# Design review: a minibinder for a DUF247 domain protein

The target is a DUF247 domain protein from the NPAAA clade, and the sequence may cover only one of its domains.

Target sequence: MDKRLSQLKEAQERFDRNNRISIPKIQRVPIFLRQNERFYKYCSPKIISFGPIHHNAKNLKEGEHYKLLWTSIFVANYAKKIDKDDNEACKLLLKKIEDNIENVKNMFTEDAIEGYNDNDLAWILFVDGCSLLHFMGNVDDQCPNALNLKFDQLMHIWRDTLLLENQLPKNNA

Starting minibinder: MSFDEKTFKLVFLLSEALDTTDDFDVIKKEFDKLMDFLRNNKKDLKKFLFGPKDIDEGKKTIDRLMQ

The predicted pose of the binder on its target:
């Protein structure tokens, strides 16, 4: 009895939190919309994820390799800007997220970040934030070689960045 | 038309081209439309990528385009 009542109470509390806050949060598309095949393909990335919702999906491993490359370039550029080595620059950027992790978690619905501890979430957001900022720089250049991409990959990645379930929090920028 | 609504429309058109044809010229035409719009709206683009996306507006736009 107590376990069943506790489960109901937890479900109600989760519902209330998600509905009482009028400020928009980063969330999964509701399951009834995801089950609509015509709509589903505009939610789920095909090559690259940004944010925790689709992190570690099997079909997105190619994108993880690009994100690590782009993050390393972003960190190197930041290190040069602040006159420190890459390792120190990386630690400084990651610490900014770690020090603010509770505020960052509040920008997501609970189900969007479920399963990640604070350290894992901070790392995910560090890599995805740095790499997305680097990728956005290509909007003017139209040079896939600067991103180590073929043109067809570039088109798919731009489309993926704009999907409903590929989202990063405002503070990550 | 809002930035979000236009973005969803252009993503829909590119996605349909990618799914339905191997004709590179058709696909590139849709991609160039999307990129030109984003390039001219960089402030809104950053806000769109680093913030919650409007699921209801996305659904509304896609439903309208599929009619």
């Amino acid at each position: 009895m107590d376990k069943r009542l506790s489960q109901l109470k937890e479900a109600q509390e989760r519902f209330d939190r998600n509905n009482r806050i009028s400020i928009p949060k980063i969330q999964r598309v509701p399951i009834f919309l995801r089950q609509n095949e015509r709509f589903y393909k505009y939610c789920s990335p095909k090559i690259i994820s940004f944010g925790p919702i689709h992190h570690n999906a099997k079909n997105l491993k190619e994108g993880e390799h690009y994100k690590l490359l782009w993050t390393s370039i972003f960190v190197a550029n930041y290190a040069k800007k602040i006159d420190k080595d890459d390792n120190e620059a990386c630690k400084l950027l990651l610490k900014k997220i770690e020090d603010n992790i509770e505020n960052v978690k509040n920008m997501f619905t609970e189900d969007a970040i479920e399963g990640y501890n604070d350290n894992d979430l901070a790392w995910i957001l560090f890599v995805d934030g740095c790499s997305l900022l680097h990728f956005m720089g290509n909007v003017d250049d139209q040079c896939p070689n600067a991103l180590n991409l073929k043109f067809d990959q570039l088109m798919h990645i731009w489309r993926d960045t704009l999907l409903l379930e590929n989202q990063l929090p405002k503070n990550n920028a | 038309m809002s930035f979000d609504e236009k973005t969803f429309k252009l993503v829909f058109l590119l996605s349909e081209a990618l799914d339905t044809t191997d004709d590179f010229d058709v696909i590139k035409k849709e991609f160039d439309k999307l990129m030109d719009f984003l390039r001219n709206n960089k402030k809104d683009l950053k806000k769109f990528l680093f913030g919650p996306k409007d699921i209801d507006e996305g659904k509304k736009t896609i439903d309208r385009l599929m009619q």

All structures and binding outcomes here were computed, not measured.

## Step 1: R39→F

R39→F, in binder helix 2, was predicted to weaken binding and was dropped. The arginine had hydrogen-bonded to the backbone of target V139 and rested against D140. Phenylalanine, which cannot donate that bond, leaned on target W158 instead. In this setting, the aromatic contact apparently did not repay the lost polar one.

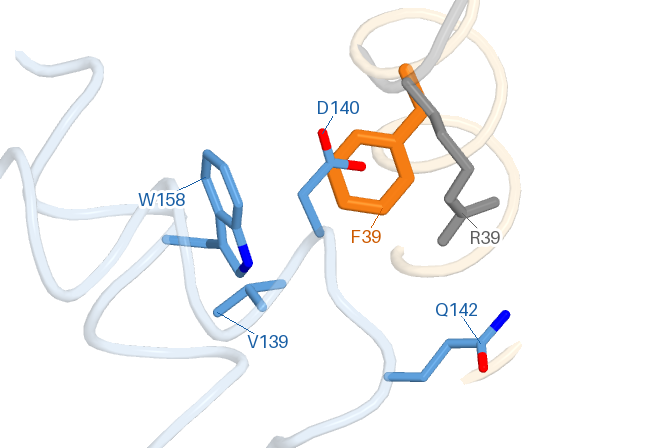
R39→F near target V139, D140 and W158, with the old side chain in gray, the new one in orange and target residues in blue. Here and below, any dashes link polar atoms that lie close in one sampled model; the text counts only contacts that most of the models share.

## Step 2: S15→A + L45→F

This pair was expected to reduce affinity sharply, so the starting design remained the baseline. Binder S15, in helix 1, had sat against target Y42, and L45, in helix 3, against target W158. The variant could not be placed reliably on the target, leaving no contacts to show which swap was responsible.

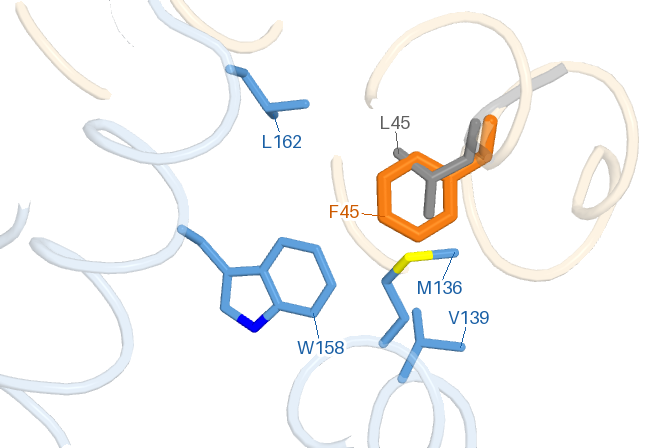
L45→F with target M136, V139, W158 and L162.

## Step 3: F50→H + I55→M + M66→L

Predicted binding was far weaker with these swaps, and none was kept. The binder's loop residue F50 had nestled among target L132, L133, M136, L168 and A173. In helix 4, I55 had met target Q27, V29 and P30, while M66 met R38. Polar histidine may suit the greasy site around F50 poorly, but the variant's placement was too uncertain to confirm a cause.

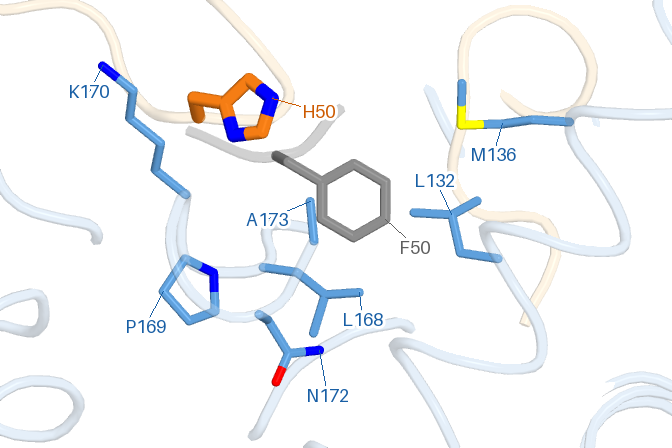
F50→H, with the variant laid onto the earlier design's pose, near target L132, M136, L168 and A173.

## Step 4: L18→N

L18→N was predicted to be harmless but no improvement, and the baseline stood. This helix 1 leucine had lain against target H156, whereas asparagine only grazed M155 and H156. Binder L14 picked up contact with target M155, which may have offset the loss.

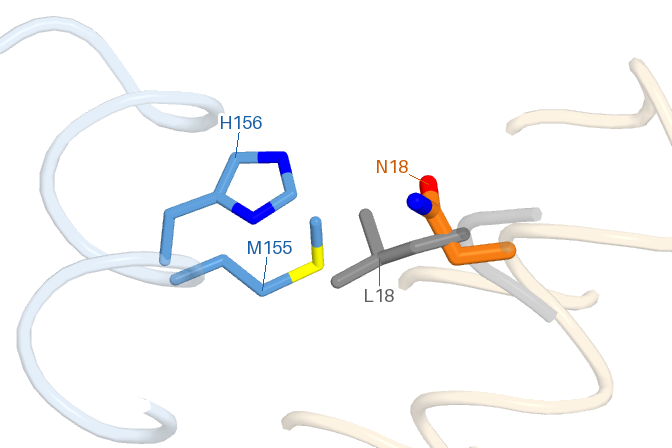
L18→N beside target M155 and H156.

## Step 5: S15→Y + M35→W

The predicted effect of this pair was strongly negative, and it was discarded. Binder S15 had touched target Y42, and M35, in helix 2, had touched target W158. Both replacements were much bulkier, so crowding was plausible, though no dependable model of the complex emerged to show it.

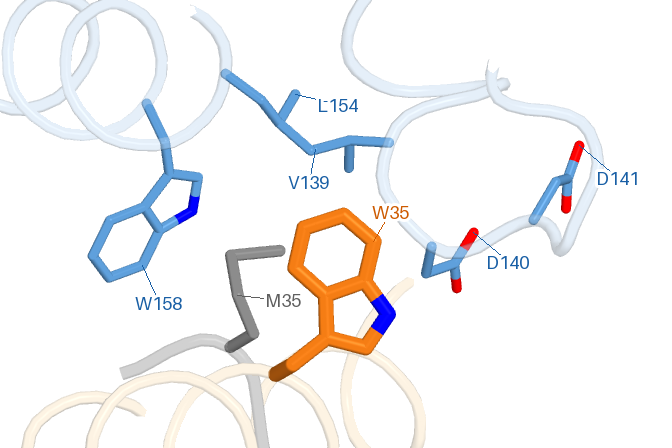
M35→W with target V139, D140, D141, L154 and W158.

## Step 6: T7→V + D54→N

These swaps left predicted affinity essentially unchanged and were not adopted. In binder helix 1, valine met target L162 just as the similarly shaped threonine had. In the loop, asparagine brushed target L164 as lightly as aspartate. Neither the hydroxyl nor the charge appeared to matter much.

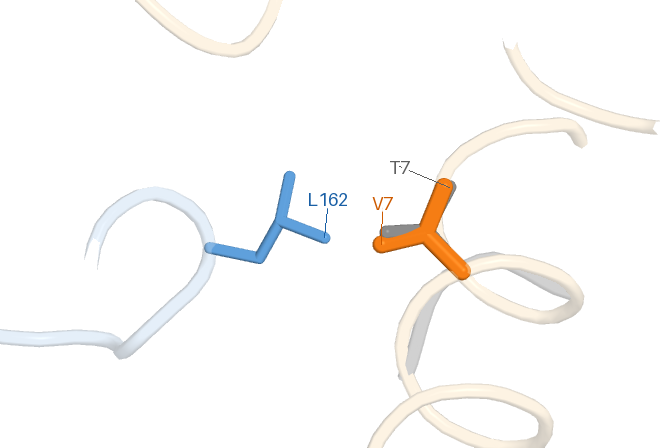
T7→V next to target L162.

## Step 7: V11→T

With V11→T the binder was predicted to bind more tightly, and this became the baseline. Both side chains sat against target R159 and L162 from helix 1, and binder F50 lost its contact with target A173. A hydroxyl may be more comfortable than a methyl beside arginine, but the contacts did not explain the gain.

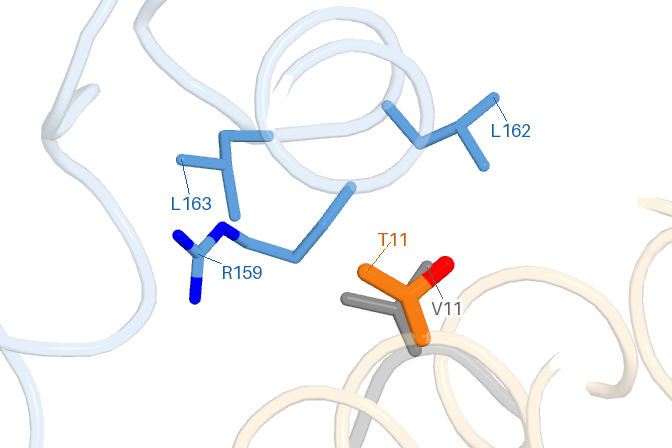
V11→T with target R159, L162 and L163.

## Step 8: S15→T + K53→R

Together, these swaps were predicted to be harmful, so the T11 design stayed the baseline. Binder T15 kept serine's contacts with target Y42 and R159, including the hydrogen bond to R159, and added K41. In the loop, R53 preserved lysine's hydrogen bonds to the backbone of target T161, L163 and N166, but traded contact with L164 for L162. Binder M35 and I55 lost touch with target Q142 and P30, respectively, although other contacts formed. No single cause stood out.

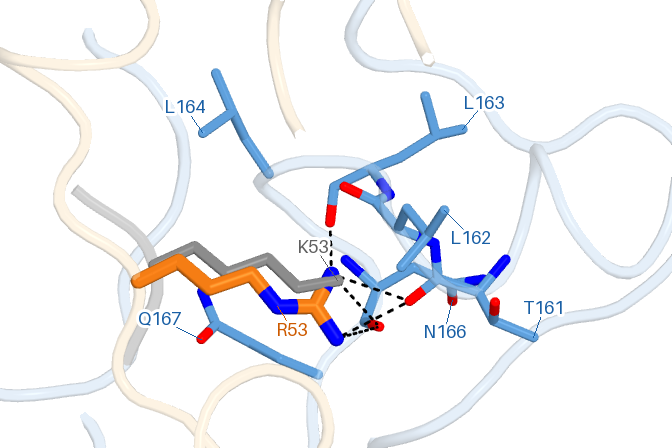
K53→R beside target T161 through L164, N166 and Q167.

## Step 9: F31→M

F31→M was expected to reduce affinity and was set aside. From binder helix 2, the ring had spanned target F151, L154, M155 and W158. Methionine reached only M155 and W158, and the binder adopted a different pose. A broad aromatic face probably covered this hydrophobic patch better than a slender, flexible chain.

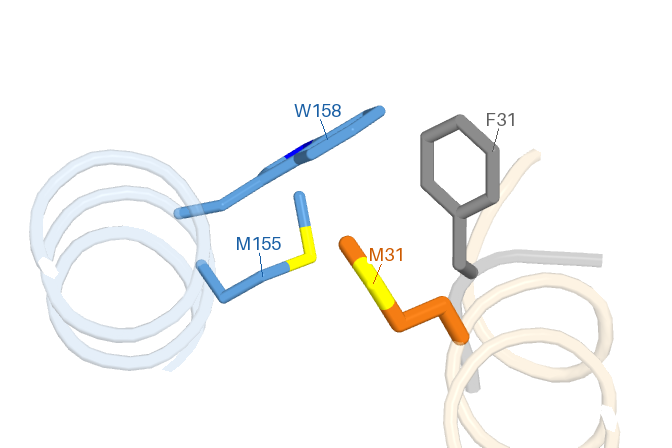
F31→M, with the old binder laid onto the new pose, near target M155 and W158.

## Step 10: L49→T + P52→S + K59→M

This variant was predicted to bind much more weakly and was not kept. Binder L49, in helix 3, had fitted against target L132, M136 and T161. Of these, threonine retained only L132, while hydrogen-bonding to Q167 and the L168 backbone. Binder P52 in the loop had met target P24 and I26, and K59 in helix 4 had met L33 and F39, but neither replacement held a lasting contact. The pose changed, and the new polar bonds seemingly could not replace the lost packing.

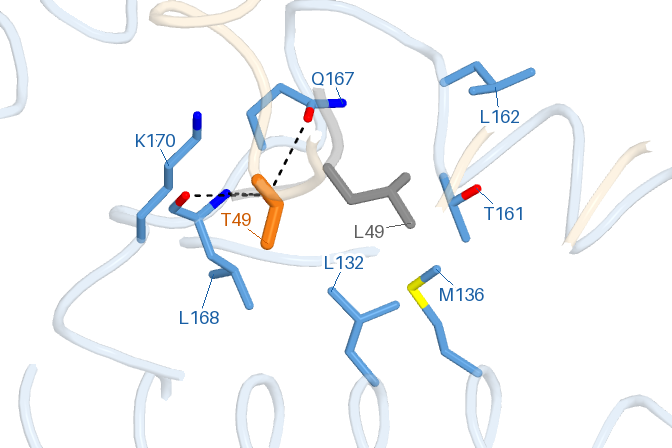
L49→T with target L132, M136, T161, Q167 and L168.

## Step 11: E16→A + K42→R + G58→Q

The predicted effect was a large loss of affinity, and the baseline held. In binder helix 1, alanine gave up E16's hydrogen bond to target Y42 and scarcely reached the ring. Binder R42, in helix 3, kept lysine's salt bridge to target D140. In helix 4, Q58 skimmed target C43 and L164, where glycine had skimmed F39. Binder F8 also lost target L164, and K53 lost its bond to the target T161 backbone. These losses may have added up, but no swap could be singled out.

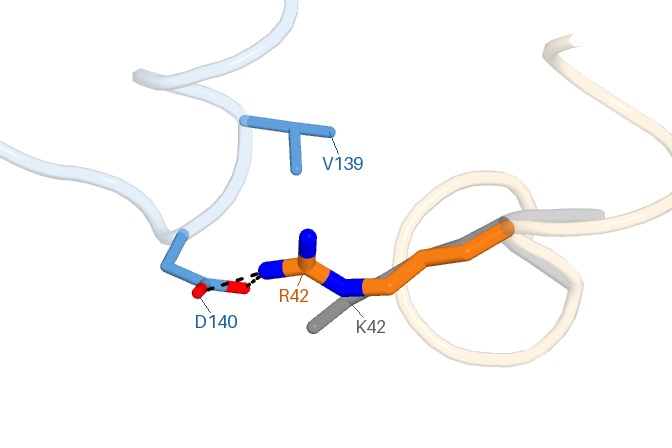
K42→R beside target V139 and D140.

## Step 12: F8→I + E16→D + L49→Y

These swaps were predicted to be very harmful and were discarded. Binder position 8, in helix 1, switched from target L164 to Y42. The shorter D16 formed a salt bridge with target K41 instead of hydrogen-bonding to Y42. Binder Y49 kept leucine's partners, added target L162 and hydrogen-bonded to T161. Those additions did not rescue the design, perhaps because helix 1 sat differently, with binder S15 also leaving target Y42.

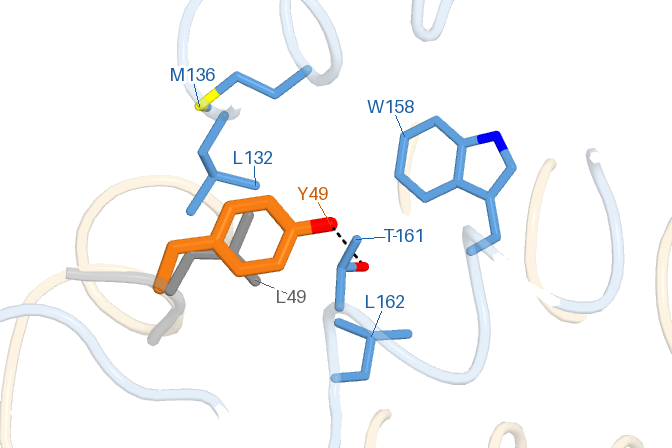
L49→Y among target L132, M136, W158, T161 and L162.

## Step 13: K53→R

With K53→R alone, predicted binding was weaker, so lysine stayed in the baseline. Arginine kept the hydrogen bonds to the target backbone and added contact with L162. As in step 8, binder I55 lost target P30. The larger head group may have nudged its neighbors in this sequence, but its own contacts did not explain the decline.

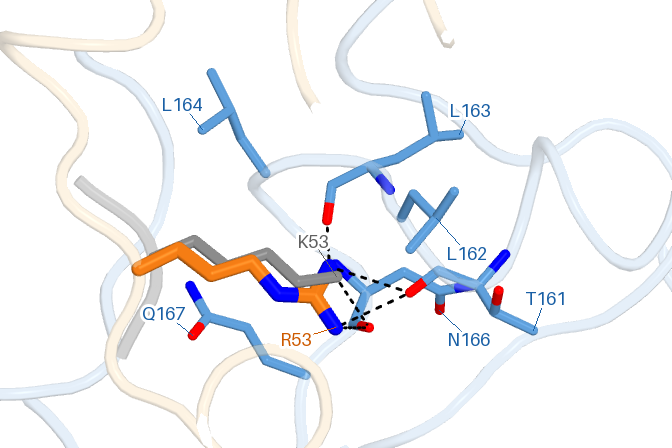
K53→R with target T161, L162, L163, L164, N166 and Q167.

## Step 14: K59→M + D63→P

This helix 4 pair was expected to enhance affinity and became the baseline. Binder K59 had rested on target L33 and F39, while methionine settled against P30 and L33. Binder D63 had lacked a stable partner, but proline met target F39. Binder F50 also gained a backbone hydrogen bond with target K170, although binder D19 lost its salt bridge to K41.

Replacing charges with nonpolar side chains plausibly suited this hydrophobic surface. Neither swap was tested alone, however, and M59 had also appeared in the much weaker variant of step 10.

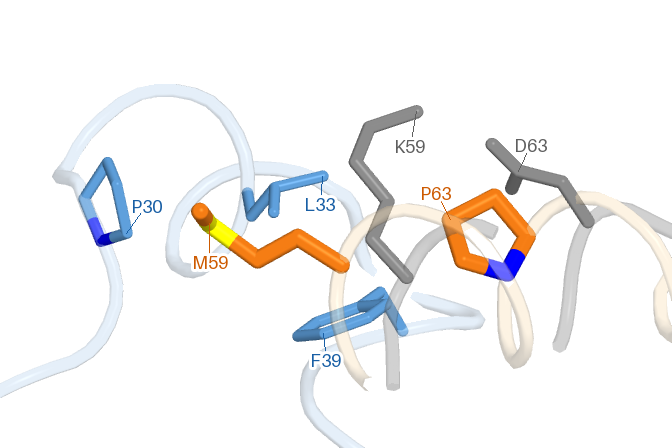
K59→M + D63→P near target P30, L33 and F39.

## Step 15: D19→E + R39→F + K53→R

Predicted binding was stronger, and all three swaps joined the baseline. In binder helix 1, D19 no longer had a consistent partner, whereas the longer glutamate reached target K41 and Y42 and formed a salt bridge with K46. Binder F39 gave up arginine's bond to the target V139 backbone but lay against D140, D141 and W158. Binder R53 added a hydrogen bond to the target L162 backbone.

R39→F and K53→R had each been unfavorable alone on earlier baselines. The gain could have come from E19, from the combination or from the altered background.

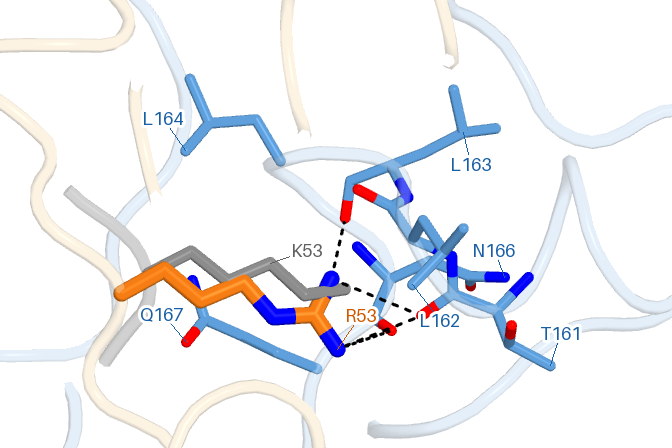
K53→R alongside target T161 through L164, N166 and Q167.

## Step 16: L14→Y + F39→T + R53→Y

This set was expected to reduce affinity greatly and was dropped. In binder helix 1, Y14 pressed more fully against target M155 and R159 than leucine had, but binder T11 lost R159 and L162. Binder T39 made no persistent contact. Binder Y53 hydrogen-bonded to the target L164 backbone, replacing arginine's bonds to T161, L162, L163 and N166. Losing that network probably contributed, though its share was not isolated.

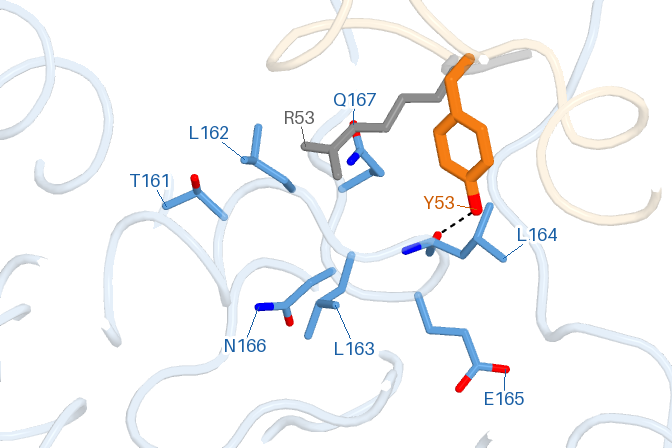
R53→Y beside target T161 through Q167.

## The resulting design

The best design came from step 15 and carried V11→T + D19→E + R39→F + K53→R + K59→M + D63→P. It was predicted to bind far more tightly than the start, with a confidently modelled interface.

Final sequence: MSFDEKTFKLTFLLSEALETTDDFDVIKKEFDKLMDFLFNNKKDLKKFLFGPRDIDEGMKTIPRLMQ

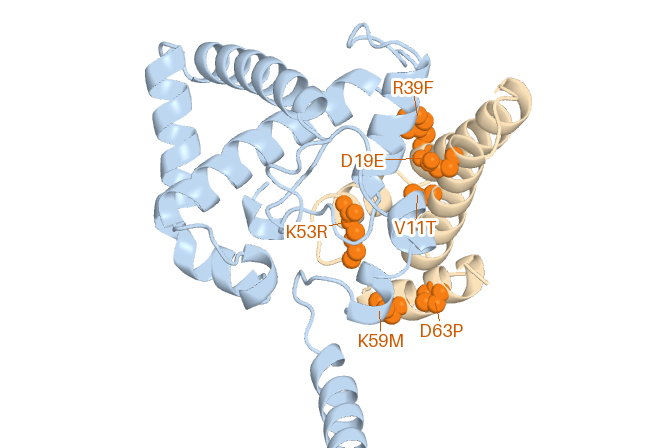
The whole final complex, with the target in pale blue, the binder in pale orange and side chains that differ from the start as orange spheres.

## What the predictions favor

The predictions favored a broad hydrophobic core. Binder F31 covered target F151, M155 and W158, and an aromatic ring there outperformed methionine. Binder L34, M35, L38, L45 and F48 surrounded target W158 and L162, while L49 and F50 filled the neighboring site around L132, M136 and L168. In helix 4, nonpolar M59 and P63 were favored as a pair near target P30 and L33.

Polar contacts framed that core. Binder position 53 suited a long, positive side chain able to donate hydrogen bonds to the target backbone from T161 to N166. The better of lysine and arginine there may depend on the surrounding sequence, as may the choice between arginine and phenylalanine at binder position 39. Helix 1 fared best with T11 beside target R159, a small S15 against Y42, and glutamates at 16 and 19 reaching target R38 and K46. The swaps tried at binder positions 7, 18 and 54 were tolerated.

The predictions argued against trading binder F31 for a slimmer side chain. Variants that replaced S15 or E16, put polar groups at 49 or 50, or placed tyrosine at 53 also fared poorly, though always alongside other swaps. Extra contacts or hydrogen bonds alone were no guarantee of stronger predicted binding.